# Side-chain swaps in a nanobody against shikimate kinase

## The starting design and how it sat

The target was shikimate kinase from Verrucomicrobiae, an enzyme that phosphorylates shikimate on the route to aromatic amino acids. The binder was a nanobody, a single antibody domain that makes most of its contacts through three loops, CDR1 to CDR3. Every structure and every verdict on affinity here was computed, not measured, so whether any of these designs binds is unknown. Residues are numbered sequentially along each chain as shown.

Target sequence: MAQATAAENASDTPPNQGRRRNLVLIGFMGTGKSSVGRRVAESLGFQFVDTDQMVIKYAGKSIAQIFADEGEERFRELETEALRRCTLADGQVIATGGGIVTQPRNHGLLQLAGHVVWLTAKPDTVLDRVSRNHDRPLLQTDDPLATIRDLYASRVELYRACAAEEIDTTNLSLEETAHGLSESARIALG

Starting nanobody: EVQLVESGGGLVQAGGSLRLSCAASGFLFDIIAMTWYRQAPGKEREWVAAIYRSGRTKYADSVKGRFTISRDNSKNTVYLQMNSLKPEDTAVYYCNVRKLVSDFIIKDYWGQGTQVTVSS

The two are predicted to dock like this:
Amino acid sequence: MAQATAAENASDTPPNQGRRRNLVLIGFMGTGKSSVGRRVAESLGFQFVDTDQMVIKYAGKSIAQIFADEGEERFRELETEALRRCTLADGQVIATGGGIVTQPRNHGLLQLAGHVVWLTAKPDTVLDRVSRNHDRPLLQTDDPLATIRDLYASRVELYRACAAEEIDTTNLSLEETAHGLSESARIALG
Amino acid sequence: EVQLVESGGGLVQAGGSLRLSCAASGFLFDIIAMTWYRQAPGKEREWVAAIYRSGRTKYADSVKGRFTISRDNSKNTVYLQMNSLKPEDTAVYYCNVRKLVSDFIIKDYWGQGTQVTVSS
């Protein structure tokens, strides 16, 4: 079973054009990329990585400090480099920042990095989930639900264009989402 | 970075009109709102009007019915049409863009301001 699948992919099916054997998660904040991603990585025996944490590690300072010292353009450069580094290895579940799709130069890198899955949820559900984490700046706006709706609407077509697969997490538990995503990854990554 | 350039200020008689413009350039992704503020001498900066990404608008009570905020997406420009101007509208008017720059950071960008002076 596993032996035949591996042999057939190596001999009969042309290799994916450099696409790595990774699962890549995109989506708006509050859709479970980190929590689901960690669970799926454990299930697959893959390494969990987070592009924002990679940026922090490479820069040697927090994202807030990068913005204060060097500005948004520098953060976006480091984000792209973190994603590029992900294209150099297999066996990863890669959680990305919610804005990674806003930079066109990242779109090809997402495809090279692996099987891209968009985790989505309705704006009301996003608000409920982010409300449990007081560190989210969107809660500091005068109308957080309206802000989430507006930003989500501005990004939806970008997520759709980058994704090979979409999973709506609105009515799914962490366990249900992780199970379904693990199965999708096994199929897509062979 | 976002850069903002205001224009359209000047001296006008009470009851008159002015149209302010704010041209935005740079990284314009994930804008939450574009907003006009004003600051009169010796006073704190006060919020005047906002237009959100969706097109929703909000106004301070002191300007409702007299001021209209609008946006031209093709020029990345926001306007403030000010009618029935009063001496108390005299202030430096500032354009602000508020945007999400990462999942964890909201940043405000400001222009240099444009002076509006309303004489009686």
């Amino acid at each position: 079973m596993a032996q035949a699948t591996a042999a057939e992919n190596a001999s009969d099916t042309p290799p994916n054009q450099g696409r790595r054997r990774n699962l890549v998660l995109i989506g708006f904040m509050g859709t479970g990329k980190s929590s689901v991603g960690r669970r799926v990585a454990e299930s697959l025996g893959f390494q969990f990585v987070d592009t924002d944490q990679m940026v922090i590690k490479y820069a040697g300072k927090s994202i807030a400090q990068i913005f204060a010292d060097e500005g948004e353009e520098r953060f976006r450069e480091l984000e792209t480099e973190a994603l590029r580094r992900c294209t150099l290895a297999d066996g990863q579940v890669i959680a990305t920042g919610g804005g990674i799709v806003t930079q066109p130069r990242n779109h090809g890198l997402l495809q090279l990095a692996g099987h891209v899955v968009w985790l989505t949820a309705k704006p009301d559900t996003v608000l409920d989930r982010v409300s449990r984490n007081h560190d989210r700046p969107l809660l500091q706006t005068d109308d957080p639900l309206a802000t989430i709706r507006d930003l989500y609407a501005s990004r939806v077509e970008l997520y759709r264009a980058c994704a090979a697969e979409e999973i709506d997490t609105t009515n799914l538990s962490l366990e249900e989402t992780a199970h379904g995503l693990s199965e999708s990854a096994r199929i897509a990554l062979g | 970075e976002v850069q903002l350039v205001e224009s359209g200020g000047g001296l006008v008689q009470a009851g008159g009109s002015l149209r302010l413009s704010c041209a935005a350039s740079g990284f314009l992704f994930d804008i939450i709102a574009m907003t006009w503020y004003r600051q009169a001498p010796g006073k704190e900066r006060e919020w005047v009007a906002a237009i959100y990404r969706s097109g929703r608008t909000k106004y301070a009570d002191s300007v409702k019915g007299r001021f209209t905020i609008s946006r031209d997406n093709s020029k990345n420009t926001v306007y403030l049409q000010m009618n029935s101007l009063k001496p108390e509208d005299t202030a430096v008017y500032y354009c602000n863009v508020r945007k999400l720059v990462s999942d964890f950071i909201i940043k405000d960008y400001w222009g240099q301001g444009t002076q509006v002076t309303v004489s009686s």

The modelled site on the target mixed greasy and charged surface. CDR3 lay across the nonpolar part: binder L100 packed on target M29, L138 and L151, I105 on I63, A64 and F67, and I106 on P137 and L138. Charged pairs surrounded it, with binder K99 facing target E72, R56 facing D150, K58 facing D142, and D30 facing R155. Binder D103 hydrogen-bonded to the backbone of target G98, although target D52, also acidic, was close by.

Each step below was compared with the reference, the best design so far, which at first was the starting design.

## Step 1: R53→Y, F104→Y and I105→L

In CDR2, R53 packed on target D150 and S154. In CDR3, F104 packed on R136, and I105 on I63, A64 and F67. All three were swapped together.

Predicted affinity rose, and the triple swap became the reference. Y53 kept its neighbors and added A153, Y104 only grazed P137, and L105 held A64 and F67 but not I63. The broader contact of Y53 may have helped, though the three swaps cannot be separated.

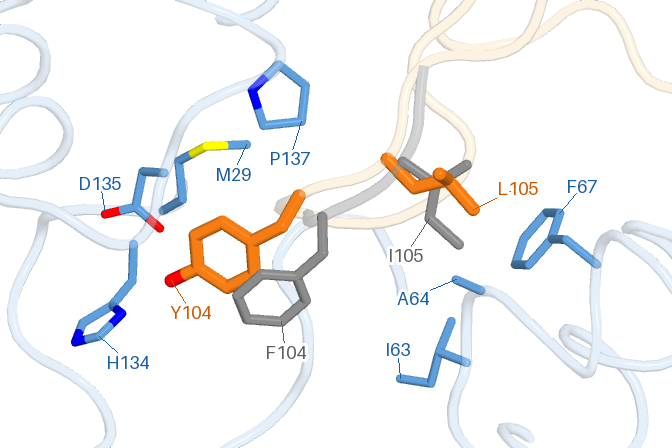
Close-up of I105→L and F104→Y, old side chains gray, new ones orange and target residues, including A64, F67 and P137, blue. Throughout, dashed lines are the polar contacts of just the one model drawn; some don't hold up in repeat predictions, and the text doesn't count them.

## Step 2: I32→L and K58→N

I32, in CDR1, packed on target T147 and L151. K58, in CDR2, formed a salt bridge with D142.

Predicted affinity fell sharply, leaving the reference in place. L32 moved to D150 and S154, while N58 kept only a hydrogen bond to D142. The whole pose shifted, and contacts from E1 and F29 were lost. Trading a charged pair for a neutral one probably weakened the hold on D142, but the shift blurs any finer reading.

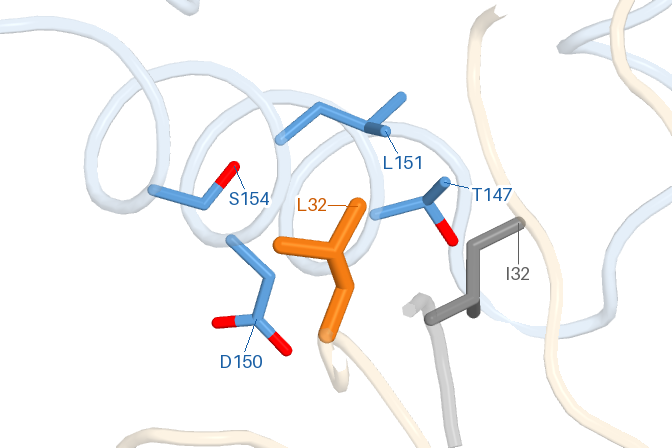
Close-up of I32→L near target T147, D150, L151 and S154.

## Step 3: Y52→R, K58→M and L100→V

Y52 in CDR2 hydrogen-bonded to target D142, the same residue that K58 held by a salt bridge. L100 in CDR3 packed on M29 and L151.

The computed result was a fall in affinity, so the swaps were dropped. R52 gained a salt bridge with D150 and a hydrogen bond to T147, but R56 lost its own salt bridge with D150. M58 had no steady contact, and the shorter V100 kept only L151. Losing the positive charge opposite D142 is one likely cost.

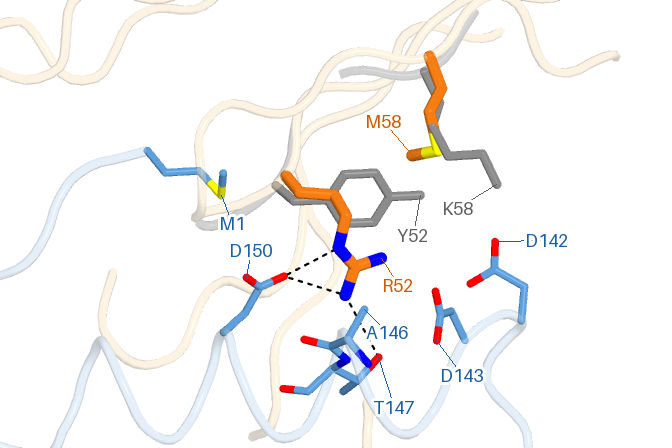
Close-up of Y52→R and K58→M near target D142, A146, T147 and D150.

## Step 4: Y53→F, S54→T and L105→Y

Y53 packed on target D150, A153 and S154, and its CDR2 neighbor S54 just brushed D150. L105, in CDR3, packed on A64 and F67.

Predicted affinity fell sharply, and the reference stood. Yet F53 and Y105 kept the same neighbors as the residues they replaced, and T54 even gained a hydrogen bond to D150. The contacts do not explain this result.

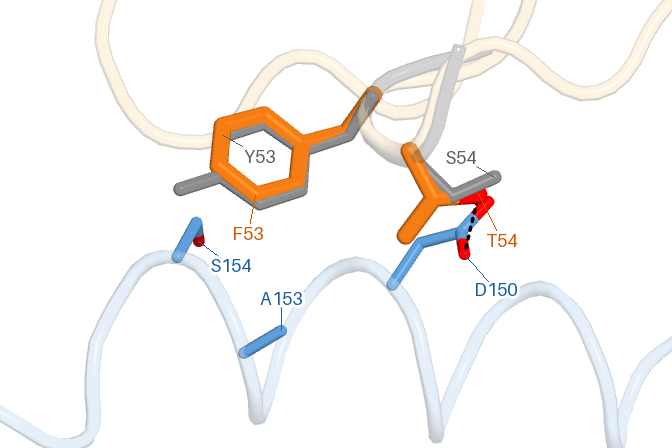
Close-up of Y53→F and S54→T near target D150, A153 and S154.

## Step 5: F27→Y and Y53→L

F27, in CDR1, packed on target E72. Y53, in CDR2, still packed on D150, A153 and S154.

Predicted affinity rose, and both swaps were carried into the reference. Y27 packed on E72, R76 and Q103 and hydrogen-bonded to T102, including its backbone. L53 exchanged A153 and S154 for L151, a greasy partner. Tyrosine's hydroxyl, which phenylalanine lacks, suits the polar surface around position 27 and may account for part of the gain.

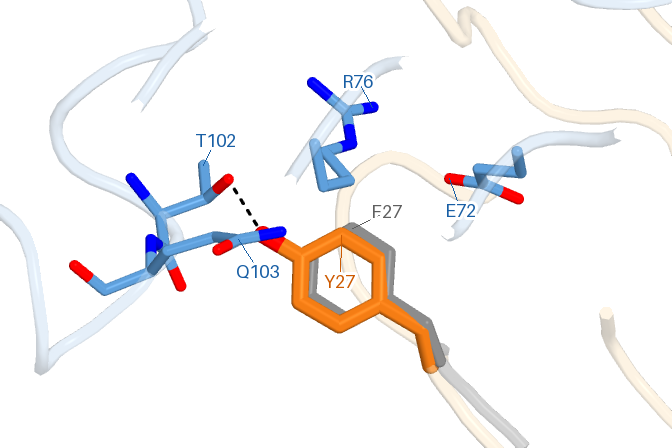
Close-up of F27→Y near target E72, R76, T102 and Q103.

## Step 6: R56→V and K107→G

R56, in CDR2, formed a salt bridge with target D150. K107, near the end of CDR3, only skimmed F67.

This pair lowered the predicted affinity and was not kept. V56 made no steady contact, and G107 touched F67 as lightly as the lysine had. Valine has no charge to offer D150, which is the plainest likely reason. Binder K99 also came close to target R76, which carries the same charge.

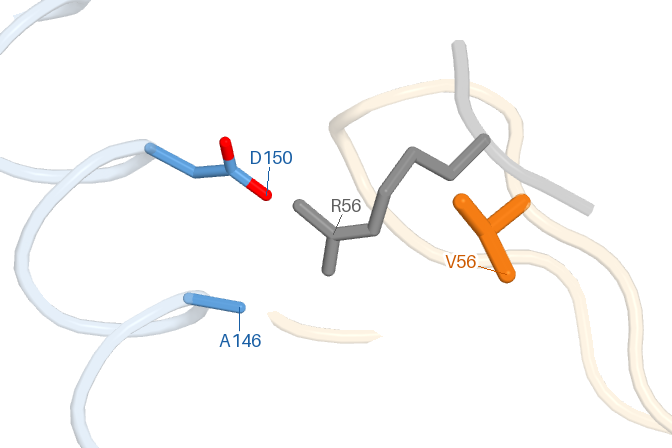
Close-up of R56→V near target A146 and D150.

## Step 7: L53→D and Y109→N

L53 packed on target D150 and L151 from CDR2. Y109, in CDR3, hydrogen-bonded to E72.

Predicted affinity fell sharply, and the reference was unchanged. D53 merely grazed D150 and S154, and N109 reached nothing steadily. An acidic side chain beside acidic D150 is likely to be repelled, but the lost hydrogen bond to E72 may have mattered as well.

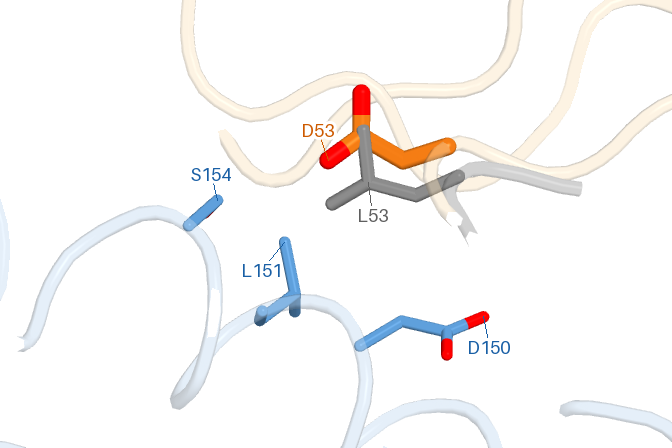
Close-up of L53→D near target D150, L151 and S154.

## Step 8: F29→T and K99→R

F29, in CDR1, packed on target T102. K99, in CDR3, formed a salt bridge with E72.

With both swaps in place, predicted affinity rose, and this design became the reference. T29 still packed on T102, and R99 kept the salt bridge while sitting close to like-charged R76. Nearby, Y27 now packed on E73 and hydrogen-bonded to it, while its hydrogen bond to T102 was lost. A small, polar threonine plausibly suits T102 better than a bulky ring, but neither swap was tested alone.

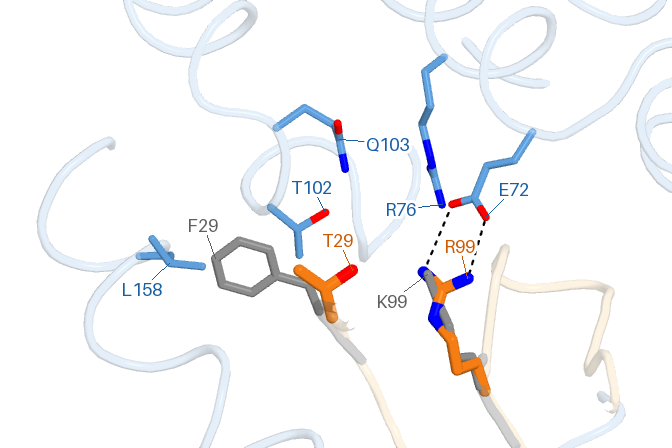
Close-up of F29→T and K99→R near target E72, R76, T102 and Q103.

## Step 9: L100→A and Y104→K

In CDR3, L100 packed on target M29, L138 and L151, and Y104 packed on D52.

Predicted affinity fell, so neither swap was kept. A100 retained only L151, and K104 lightly touched D135, R136 and P137. Binder L53 also lost L151. Alanine is probably too small to fill the greasy space that leucine occupied.

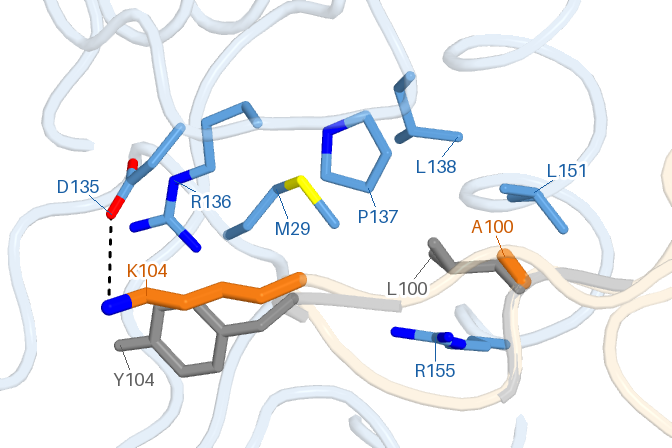
Close-up of L100→A and Y104→K near target M29, R136, P137, L138 and L151.

## Step 10: Y27→K, Y104→Q and I106→S

Y27 in CDR1 packed on target E72, E73 and R76 and hydrogen-bonded to E73. In CDR3, Y104 packed on D52 and I106 on P137.

The prediction was a sharp fall in affinity, and the reference held. K27 formed a salt bridge with E72 but lay close to like-charged R76. Q104 and S106 made only glancing contacts. The new salt bridge evidently did not make up for the rest, perhaps because so much packing was lost at once.

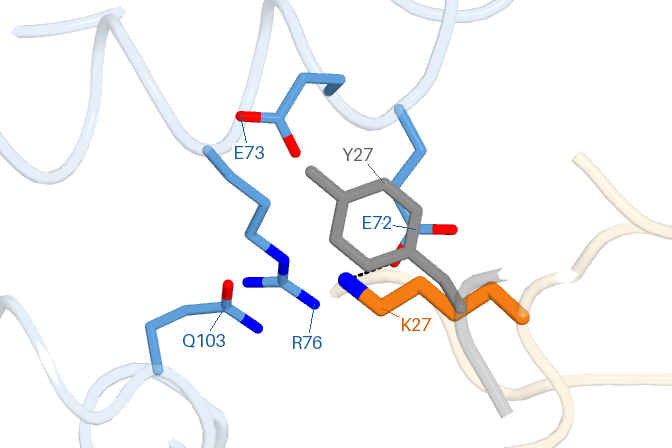
Close-up of Y27→K near target E72, E73, R76 and Q103.

## Step 11: D103→T and Y104→L

D103, in CDR3, packed on target M29 and hydrogen-bonded to the backbone of G98, despite the like charge of D52 nearby. Y104 beside it packed on D52.

Predicted affinity fell sharply, and the swaps were set aside. T103 packed on M29 and R136, and L104 on R136, but the hydrogen bond to G98 was gone. Its loss may have outweighed the relief from the acidic neighbor.

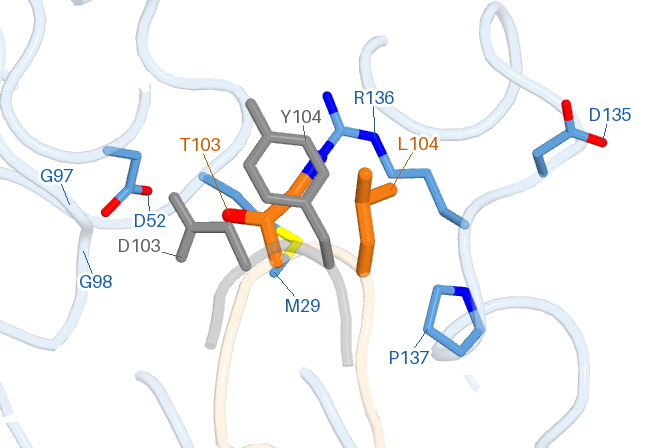
Close-up of D103→T and Y104→L near target M29, D52, G98 and R136.

## Step 12: T29→L and V101→R

T29, in CDR1, packed on target T102. V101, in CDR3, packed on F67 and hydrogen-bonded through its backbone to R76.

Despite a new salt bridge between R101 and E72, predicted affinity fell sharply, and the reference remained. R101 kept the older contacts too, but L29 only brushed T102 and Q103, and Y27 lost its contacts with E73 and R76. A greasy leucine is a likely mismatch for this polar patch.

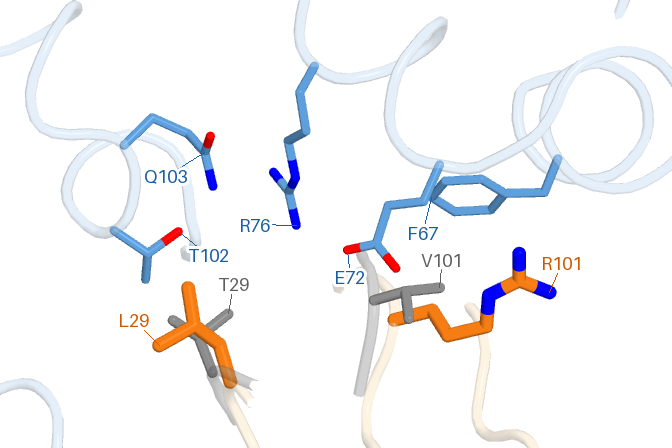
Close-up of V101→R and T29→L near target F67, E72, R76 and T102.

## Step 13: L53→D and S54→V

L53 packed on target D150 and L151. Next to it in CDR2, S54 just touched D150.

Predicted affinity fell, and the reference carried on unaltered. V54 packed on D150, but D53 again made only slight contact with D150 and S154. As before, like charges at D53 and D150 offer a simple explanation.

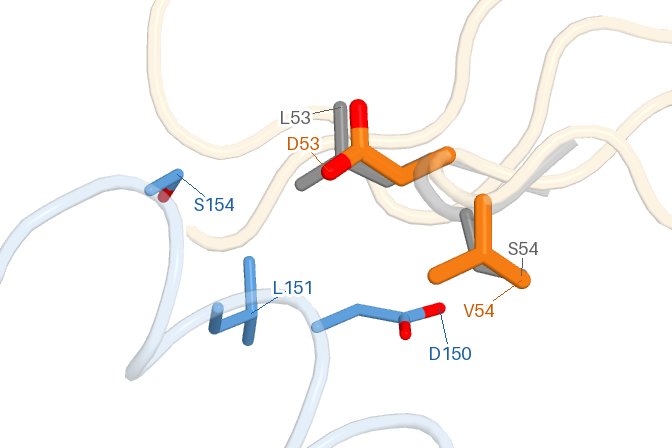
Close-up of L53→D and S54→V near target D150, L151 and S154.

## Step 14: R99→S and L105→W

R99, in CDR3, held target E72 by a salt bridge, with R76 close by. L105 packed on A64 and F67.

Predicted affinity fell sharply, and the swaps were not adopted. The model could not place S99 or W105 with confidence, so their contacts cannot be read. Serine does lack the charge that paired with E72, which fits the fall without proving its cause.

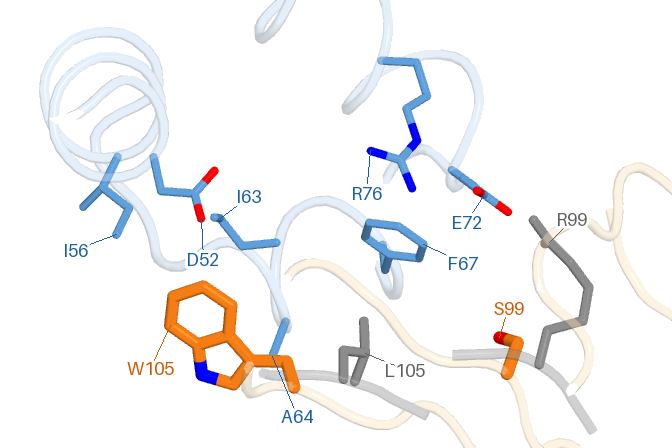
Close-up of L105→W and R99→S near target A64, F67, E72 and R76.

## Step 15: L100→F and D103→N

L100 packed on target M29, L138 and L151. D103, also in CDR3, packed on M29 and hydrogen-bonded to the backbone of G98.

Predicted affinity fell sharply, so the reference was retained. F100 touched more than leucine had, adding F28 and R155, while N103 kept M29 but lost G98. Elsewhere, Y27, T29 and L53 each lost a contact. The larger ring may have fitted poorly, for its added packing brought no predicted benefit.

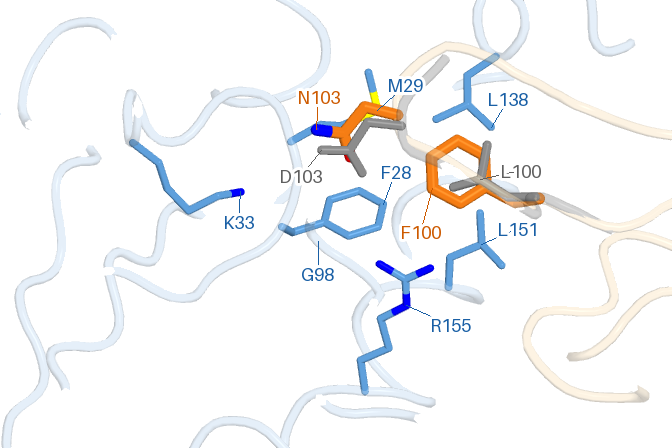
Close-up of L100→F and D103→N near target F28, M29, G98, L138 and L151.

## Step 16: K58→H and L100→A

K58, in CDR2, formed its salt bridge with target D142, and L100, in CDR3, packed on M29, L138 and L151.

Predicted affinity fell, and the reference stayed put. H58 found no steady partner, and A100 again held only L151. Both a charged pair and greasy packing were lost, and either could have contributed.

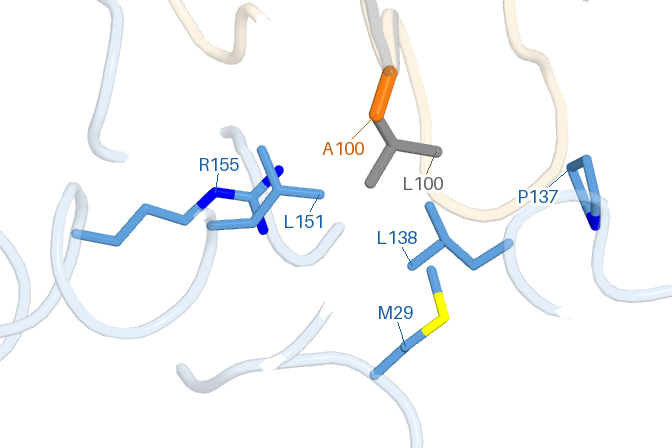
Close-up of L100→A near target M29, P137, L138 and L151.

## Step 17: L100→S and I106→V

L100 packed on target M29, L138 and L151, and I106, further along CDR3, packed on P137.

Together these swaps reduced predicted affinity and were rejected. V106 still packed on P137, but S100 only skimmed its surroundings, and Y109 lost its hydrogen bond to E72. Serine is small and polar, a likely poor match for this greasy spot.

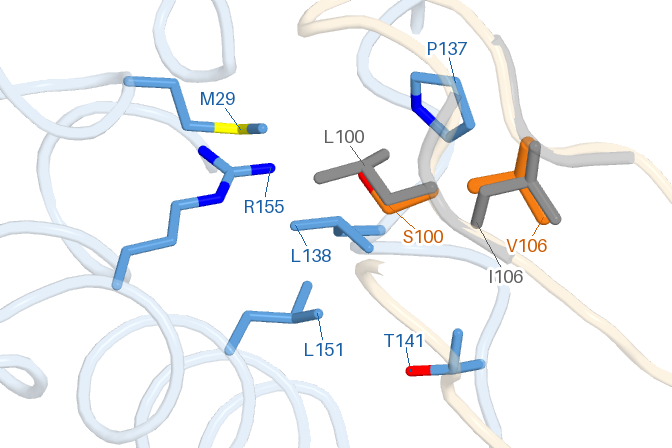
Close-up of L100→S and I106→V near target M29, P137, L138 and L151.

## Step 18: Y27→V, Y104→Q and K107→W

Y27, in CDR1, packed on target E72, E73 and R76 and hydrogen-bonded to E73. In CDR3, Y104 packed on D52 and K107 on F67.

Predicted affinity fell sharply, and the reference was kept. W107 packed on F67 and A68, and D103 gained a salt bridge with K33, but V27 barely met Q103. Valine has neither tyrosine's ring nor its hydroxyl, a probable cost at this position.

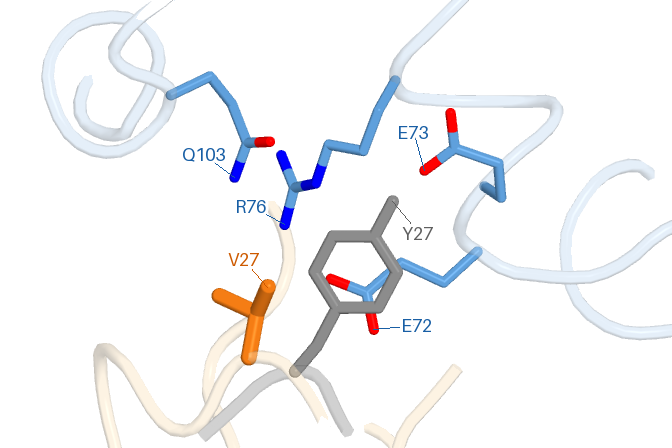
Close-up of Y27→V near target E72, E73, R76 and Q103.

## The final design

The best design overall was the one reached at step 8. It differed from the start by F27→Y, F29→T, R53→L, K99→R, F104→Y and I105→L, and its predicted affinity was far above that of the starting design.

Final nanobody: EVQLVESGGGLVQAGGSLRLSCAASGYLTDIIAMTWYRQAPGKEREWVAAIYLSGRTKYADSVKGRFTISRDNSKNTVYLQMNSLKPEDTAVYYCNVRRLVSDYLIKDYWGQGTQVTVSS

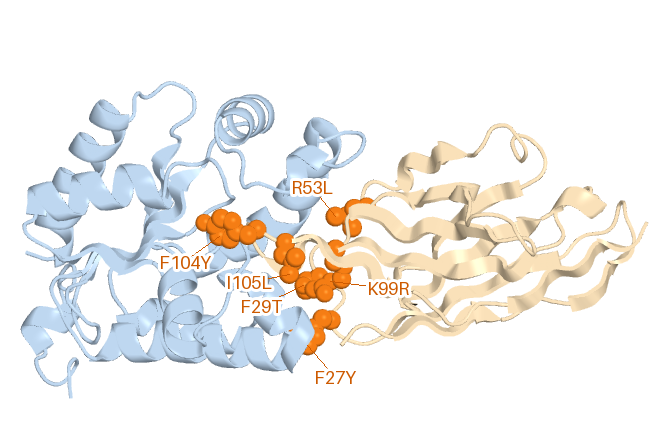
The whole final complex, target pale blue and binder pale orange, with the side chains that differ from the start as orange spheres.

## What this target wants from a binder

No swap was tested alone, so these lessons describe what the predictions favor, not proven causes.

The greasy center, target M29, L138 and L151, favors leucine at binder position 100: valine, alanine, serine and phenylalanine all appeared in designs that fell. Leucine is also favored at 105, against A64 and F67, where tyrosine and tryptophan came with sharp falls. Isoleucine remains the choice at 106, beside P137.

Around target E72, E73, R76 and T102, the predictions favor an aromatic side chain with a hydroxyl at 27, threonine at 29 and a positive charge at 99. Lysine and valine at 27 both came with sharp falls.

Target D142 favors lysine at 58, where asparagine, methionine and histidine all accompanied losses. Near D150 and L151, leucine is favored at 53 and aspartate is best avoided. The case for arginine at 56 is weaker, since its salt bridge with D150 is absent from the final model.

Aspartate at 103 is worth keeping for its hydrogen bond to the backbone of G98, even with D52 nearby. Tyrosine at 104 is favored over lysine, glutamine and leucine, though each of those arrived with other swaps. Above all, the predictions warn against trading a fitted contact for a new charge: added salt bridges at 27, 52 and 101 never came with a gain.